Biochemist: The target is the protein component of ribonuclease P from Chloroflexota, part of the enzyme that trims precursor tRNAs. Where does our nanobody sit on it?

Target sequence: MEKKFRLRKSKDFLQFRSGRKTYSDQLLRILFRFNCTSFSRVGFSVGKNVGNAVTRNRIKRRLREIVVLSDLLSSFQGDLIIIAKPNSGKSSFDDIRNSLISLVKRI

Starting nanobody: QVQLQESGGGLEQPGGSLRLSCATSGVTSSALFSGWYRQAPGKQRELVATFSIDGNTRYADFVEGRFTISRDNAKNTVYLQMNGLRPEDTAVYYCHALVEEEDTIFEVAYWGQGTQVTVSS

Structural biologist: CDR3 lies along the target strand around R41 and V42, while CDR1, CDR2 and the framework meet the helix bearing R64, E65 and V68. Numbering is sequential along each chain. The structures and effects I describe are a model's predictions, plausible but not verified by experiment.

Biochemist: Each step mutates the parent, the best nanobody so far. What happens with F33W and E101Y?

Structural biologist: F33 in CDR1 rests on target R64, E65 and V68, and E101 in CDR3 forms a salt bridge with target R41. The pair is expected to reduce affinity sharply. W33 loses R64, while Y101 lies against target F39 and R41 without the charge pairing. Either loss could matter, and the parent stays.

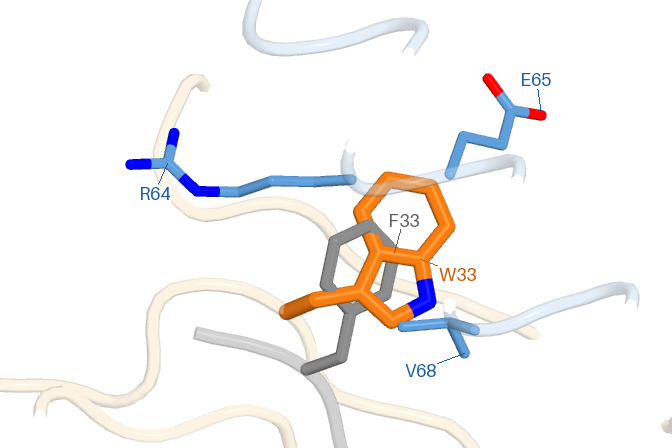
F33W beside target R64, E65 and V68, with the old side chain gray, the new one orange and target residues blue. Throughout, dashed lines are the polar contacts of just the one model drawn; the text goes by what most predictions agree on, which may be fewer bonds.

Biochemist: What about L98W and I105Y, both in CDR3?

Structural biologist: L98 touches target R64 and V68; I105 touches K9, D12 and I81. Predicted binding is greatly diminished, so neither is kept. The model cannot place this variant reliably, which leaves crowding by the larger rings as only a guess.

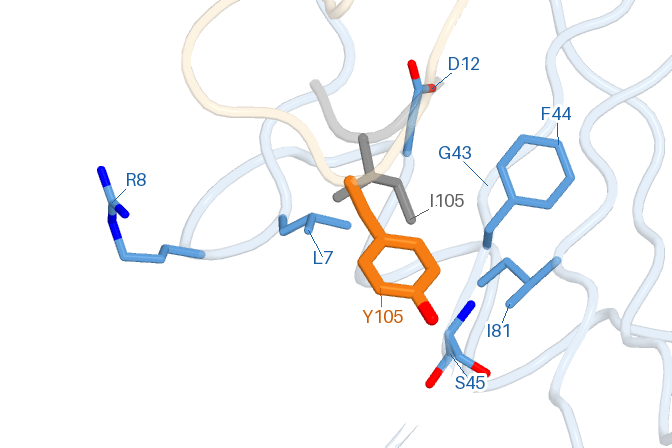
I105Y with target residues including D12, G43 and I81.

Biochemist: And D54G with V108T?

Structural biologist: D54 in CDR2 grazes target R61, and V108 in CDR3 sits against F39 and R41. This step is predicted to diminish binding markedly and is dropped. G54 has no stable contact, and although T108 keeps the same partners, binder E101 loses its salt bridge. A hydroxyl may suit that spot less than valine's methyl.

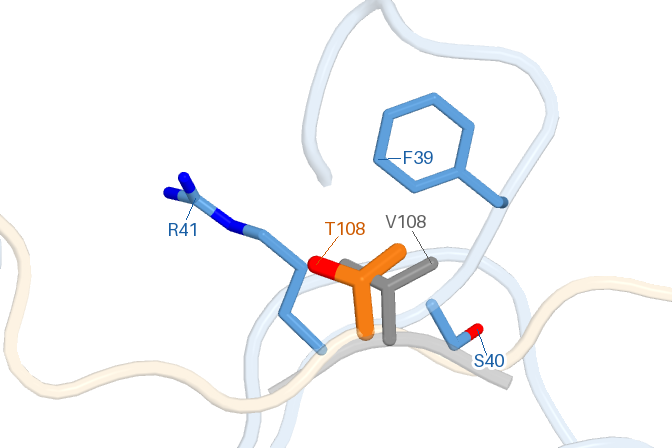
V108T beside target F39, S40 and R41.

Biochemist: How do D103G and I105F fare?

Structural biologist: D103 in CDR3 only brushes target R8, while I105 lies on K9, D12 and I81. Together the mutations are expected to enhance affinity, and both enter the parent. F105 keeps those partners and the backbone hydrogen bond to D12, and adds target G43. G103 still skims R8, and binder D54 gains a salt bridge to R61. The ring probably fills the site better, though glycine may contribute.

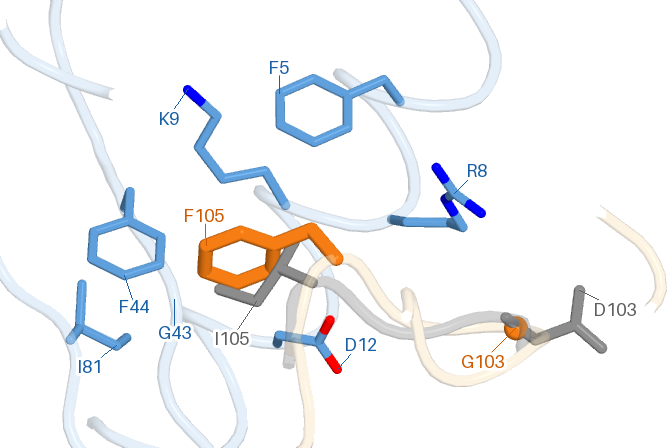
I105F and D103G with target R8, K9, D12, G43 and I81.

Biochemist: What follows from F33L and R58P?

Structural biologist: F33 covers target R64, E65 and V68, and R58 in CDR2 pairs with E65. A large reduction in affinity is expected, so the parent stands. L33 retains its neighbors, but P58 hardly reaches E65. Losing the salt bridge is a plausible cause, and proline may also strain the backbone.

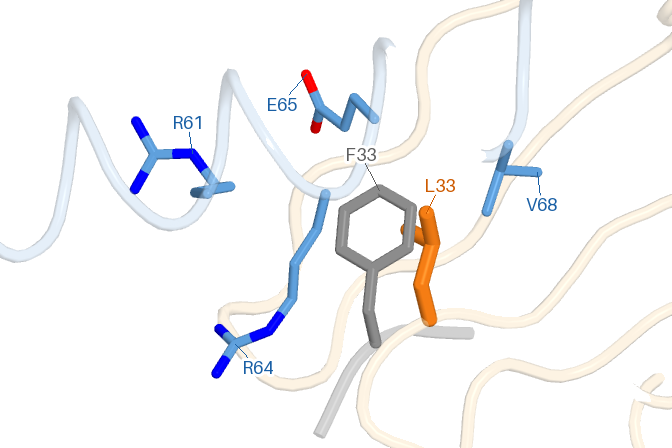
F33L against target R61, R64, E65 and V68.

Biochemist: What do N56I and E102P do?

Structural biologist: N56 in CDR2 hydrogen-bonds to target R61; E102 in CDR3 has no lasting partner. These are predicted to boost binding, and both carry forward. I56 leans on R61 without the hydrogen bond, P102 stays free of the target, and binder L47 picks up E65. Proline might steady the loop, but the contacts offer no clear explanation.

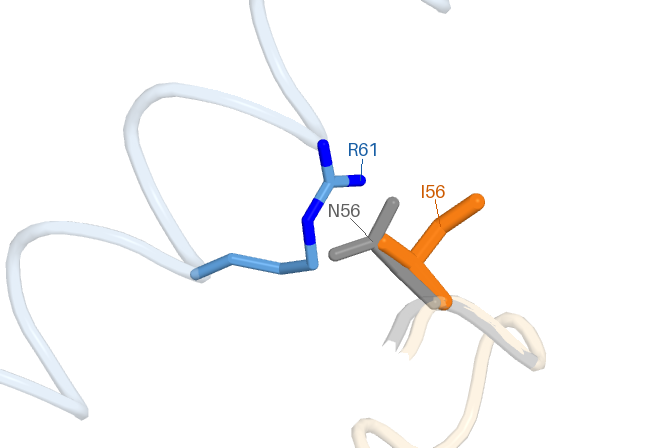
N56I next to target R61.

Biochemist: How about A31P with F105I?

Structural biologist: A31 in CDR1 makes no regular contact, whereas F105 meets target K9, D12, G43 and I81. The combination is expected to reduce affinity and is set aside. P31 adds no contact, I105 misses K9 and G43, and binder L32 leaves target R64. Poorer filling or a shifted CDR1 could be responsible.

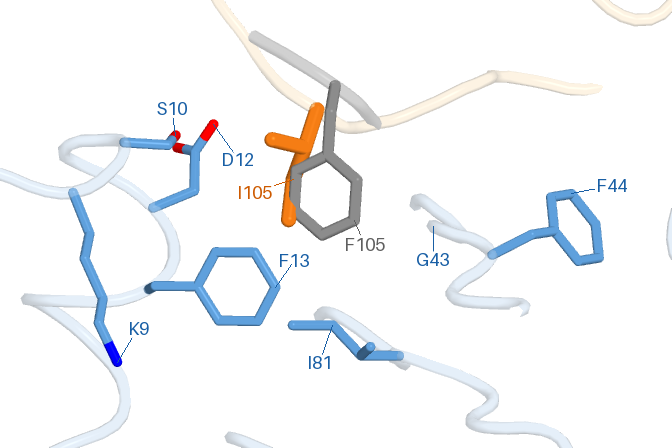
F105I among target K9, D12, G43 and I81.

Biochemist: And E100I with F105G?

Structural biologist: E100 in CDR3 forms a salt bridge with target R8, and F105 occupies its site between D12 and I81. The prediction is diminished binding, leaving the parent in place. Neither new residue holds on to the target, so the cost probably reflects lost charge pairing, lost packing or both.

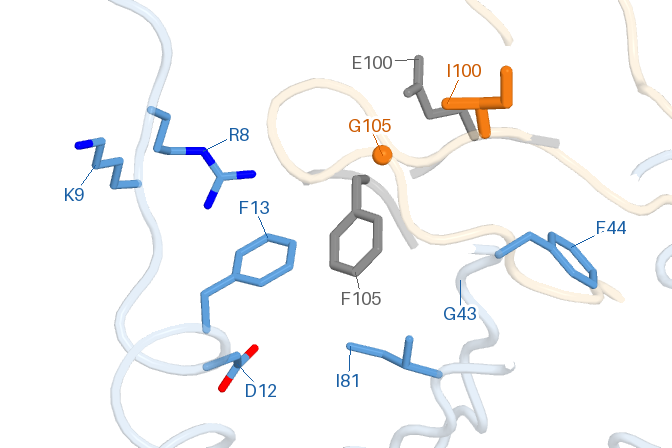
F105G and E100I with target R8, K9, D12 and I81.

Biochemist: What comes of F105Y and A109G?

Structural biologist: F105 has the same partners, and A109 in CDR3 just reaches target L73. Affinity is expected to be reduced, and neither is retained. Y105 keeps target K9, D12 and G43 but loses I81, while G109 remains marginal. The hydroxyl may fit poorly, or glycine may loosen the loop.

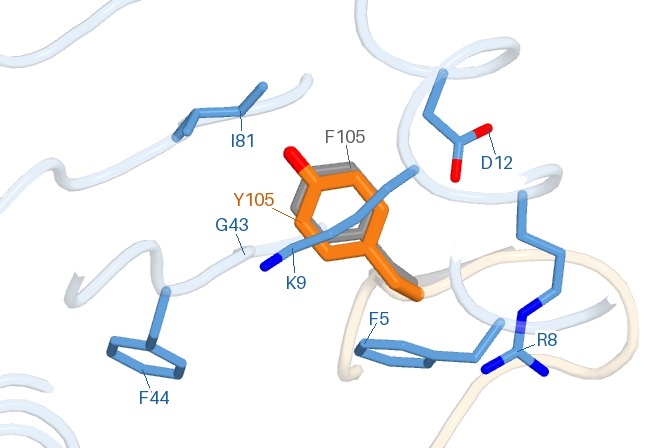
F105Y near target K9, D12, G43 and I81.

Biochemist: What about S52G and F106A?

Structural biologist: S52 in CDR2 touches target R61. F106 in CDR3 spreads across target F16, R41, V42, G43, D79 and I81. This step is predicted to diminish binding severely and is discarded. No dependable pose emerges, but removing such a well-surrounded ring is the likelier cause.

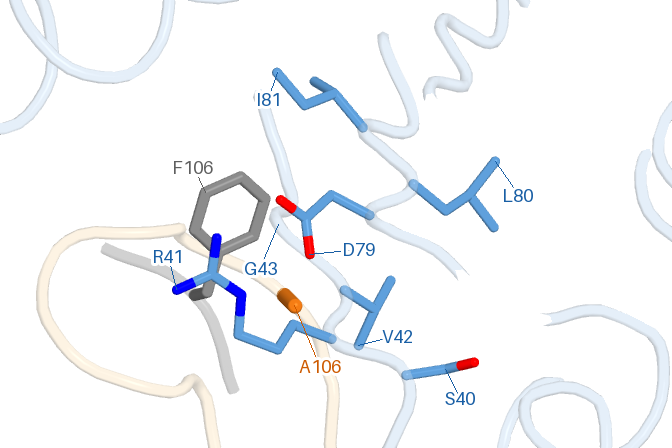
F106A, laid onto the parent's pose, with target R41, V42, D79 and I81.

Biochemist: And H96L with L98D?

Structural biologist: Both CDR3 residues rest on target V68, and L98 also meets R64. Expected affinity is greatly reduced, so the parent is unchanged. The variant's placement is uncertain, though putting a charged aspartate against valine would plausibly be costly.

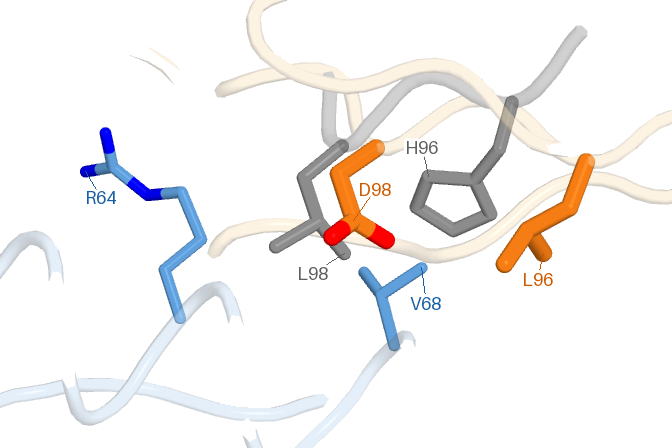
L98D and H96L beside target R64 and V68.

Biochemist: How does F33L do alongside V108T?

Structural biologist: F33 lies on target R64, E65 and V68, and V108 on F39 and R41. They are predicted to diminish binding steeply, and both are dropped. L33 loses E65, T108 loses R41, and the salt bridges from binder E100 and E101 disappear. Each mutation has appeared in another unfavorable pair, which casts suspicion on both without separating them.

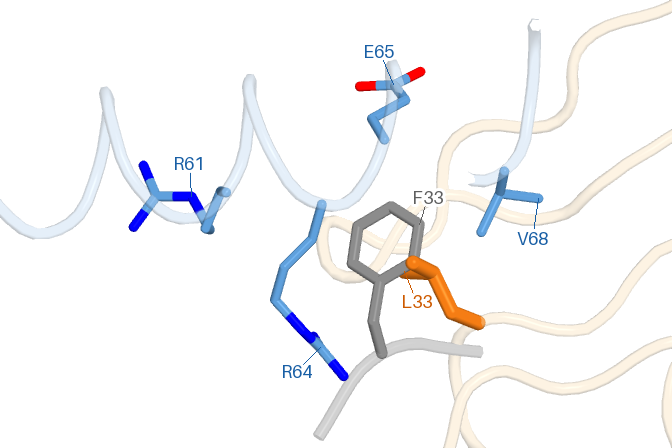
F33L with target R61, R64, E65 and V68.

Biochemist: What happens with F105L and A109R?

Structural biologist: F105 contacts target K9, D12, G43 and I81; A109 skims L73. The model predicts strongly diminished binding, so the parent remains. L105 trades K9 for target F13, and R109 gains a salt bridge to D71, while binder W111 loses V68. The new charge pair apparently cannot offset the missing ring or the added bulk.

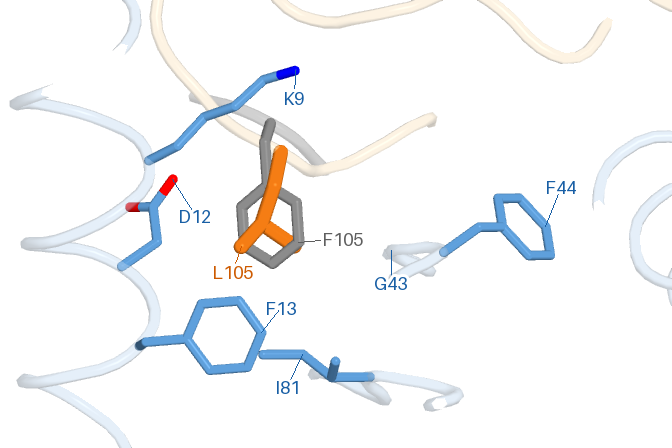
F105L among target K9, D12, F13 and I81.

Biochemist: And S34I with L98F?

Structural biologist: S34 in CDR1 has no persistent contact, and L98 sits on target R64 and V68. This pair is expected to enhance affinity and joins the parent. F98 keeps both partners and adds target V42 and V67, while binder Y37 and R45 regain hydrogen bonds. The ring seems to span the hydrophobic surface between strand and helix. I34 stays off the target but could help indirectly.

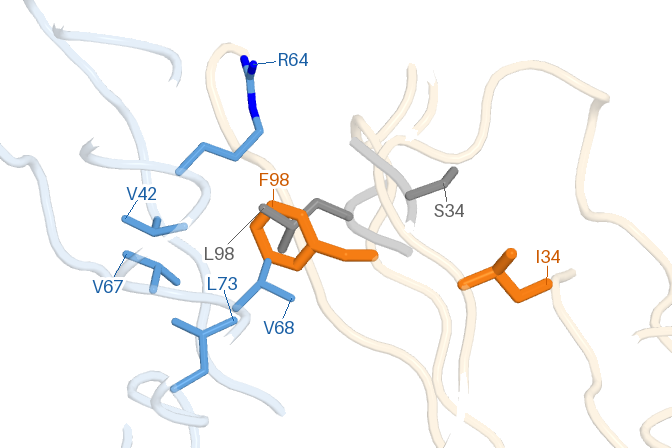
L98F and S34I with target V42, R64, V67 and V68.

Biochemist: What do F98L and E107A do?

Structural biologist: F98 covers that surface. E107 in CDR3 touches target F44, forms a salt bridge with R64 and pairs backbones with V42. The mutations are expected to reduce affinity substantially and are not kept. L98 reaches only V68, and A107 preserves only the backbone bond, suggesting that strand pairing needs side-chain support.

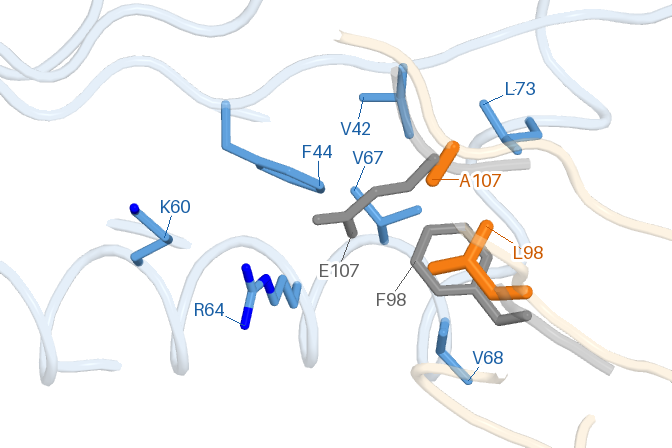
F98L and E107A with target V42, F44, R64 and V68.

Biochemist: How about L32I and F105Y?

Structural biologist: L32 in CDR1 touches target R64, and F105 now meets K9, D12, F13, G43, F44 and I81. Diminished binding is predicted, so the parent holds. Both replacements keep their partners, and Y105 adds a hydrogen bond to the backbone of F44, although binder F98 loses R64. The contacts do not readily explain this result.

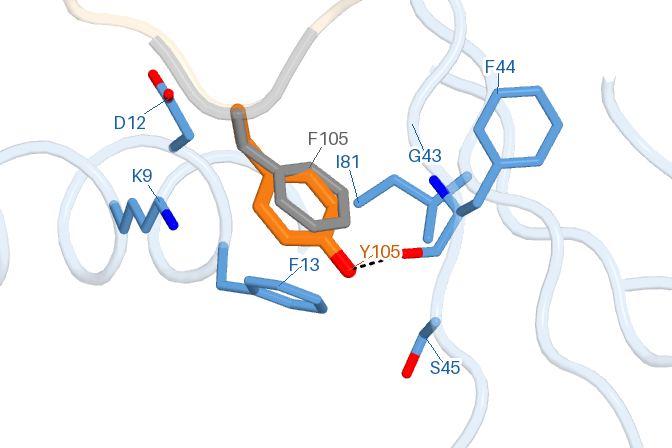
F105Y beside target D12, F13, F44 and I81.

Biochemist: Which design comes out best overall?

Structural biologist: The one carrying S34I, N56I, L98F, E102P, D103G and I105F, which together are expected to enhance affinity greatly over the start.

Final nanobody: QVQLQESGGGLEQPGGSLRLSCATSGVTSSALFIGWYRQAPGKQRELVATFSIDGITRYADFVEGRFTISRDNAKNTVYLQMNGLRPEDTAVYYCHAFVEEPGTFFEVAYWGQGTQVTVSS

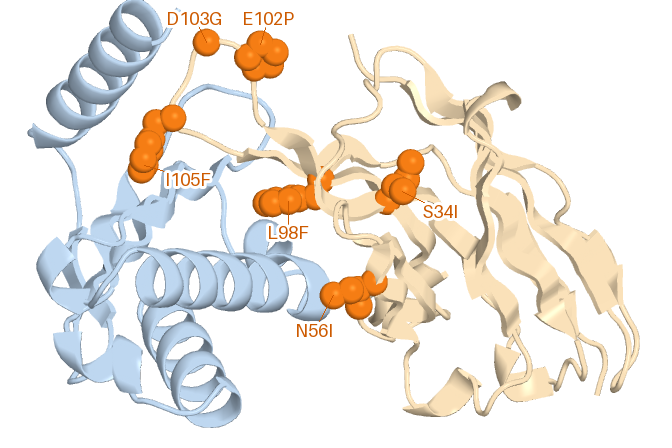
The final complex, with the target pale blue, the binder pale orange and side chains that differ from the start as orange spheres.

Biochemist: So what does this target want from a binder?

Structural biologist: The predictions favor a CDR3 that pairs with the backbone of target V42 and surrounds it with phenylalanines: binder F98 toward V67 and V68, F105 between D12 and I81, and F106 toward F16. Binder F33 on the helix and V108 against target F39 extend the nonpolar packing. Around it, they favor complementary charges, with binder E107 facing R64, E101 facing R41, R58 facing E65 and R45 facing D71.

Because the mutations come in pairs, individual preferences remain inferences. Still, the predictions argue against shrinking those phenylalanines, adding a hydroxyl at binder position 105 or 108, placing tryptophan at 33 or 98, putting aspartate at 98, or giving up the salt bridges.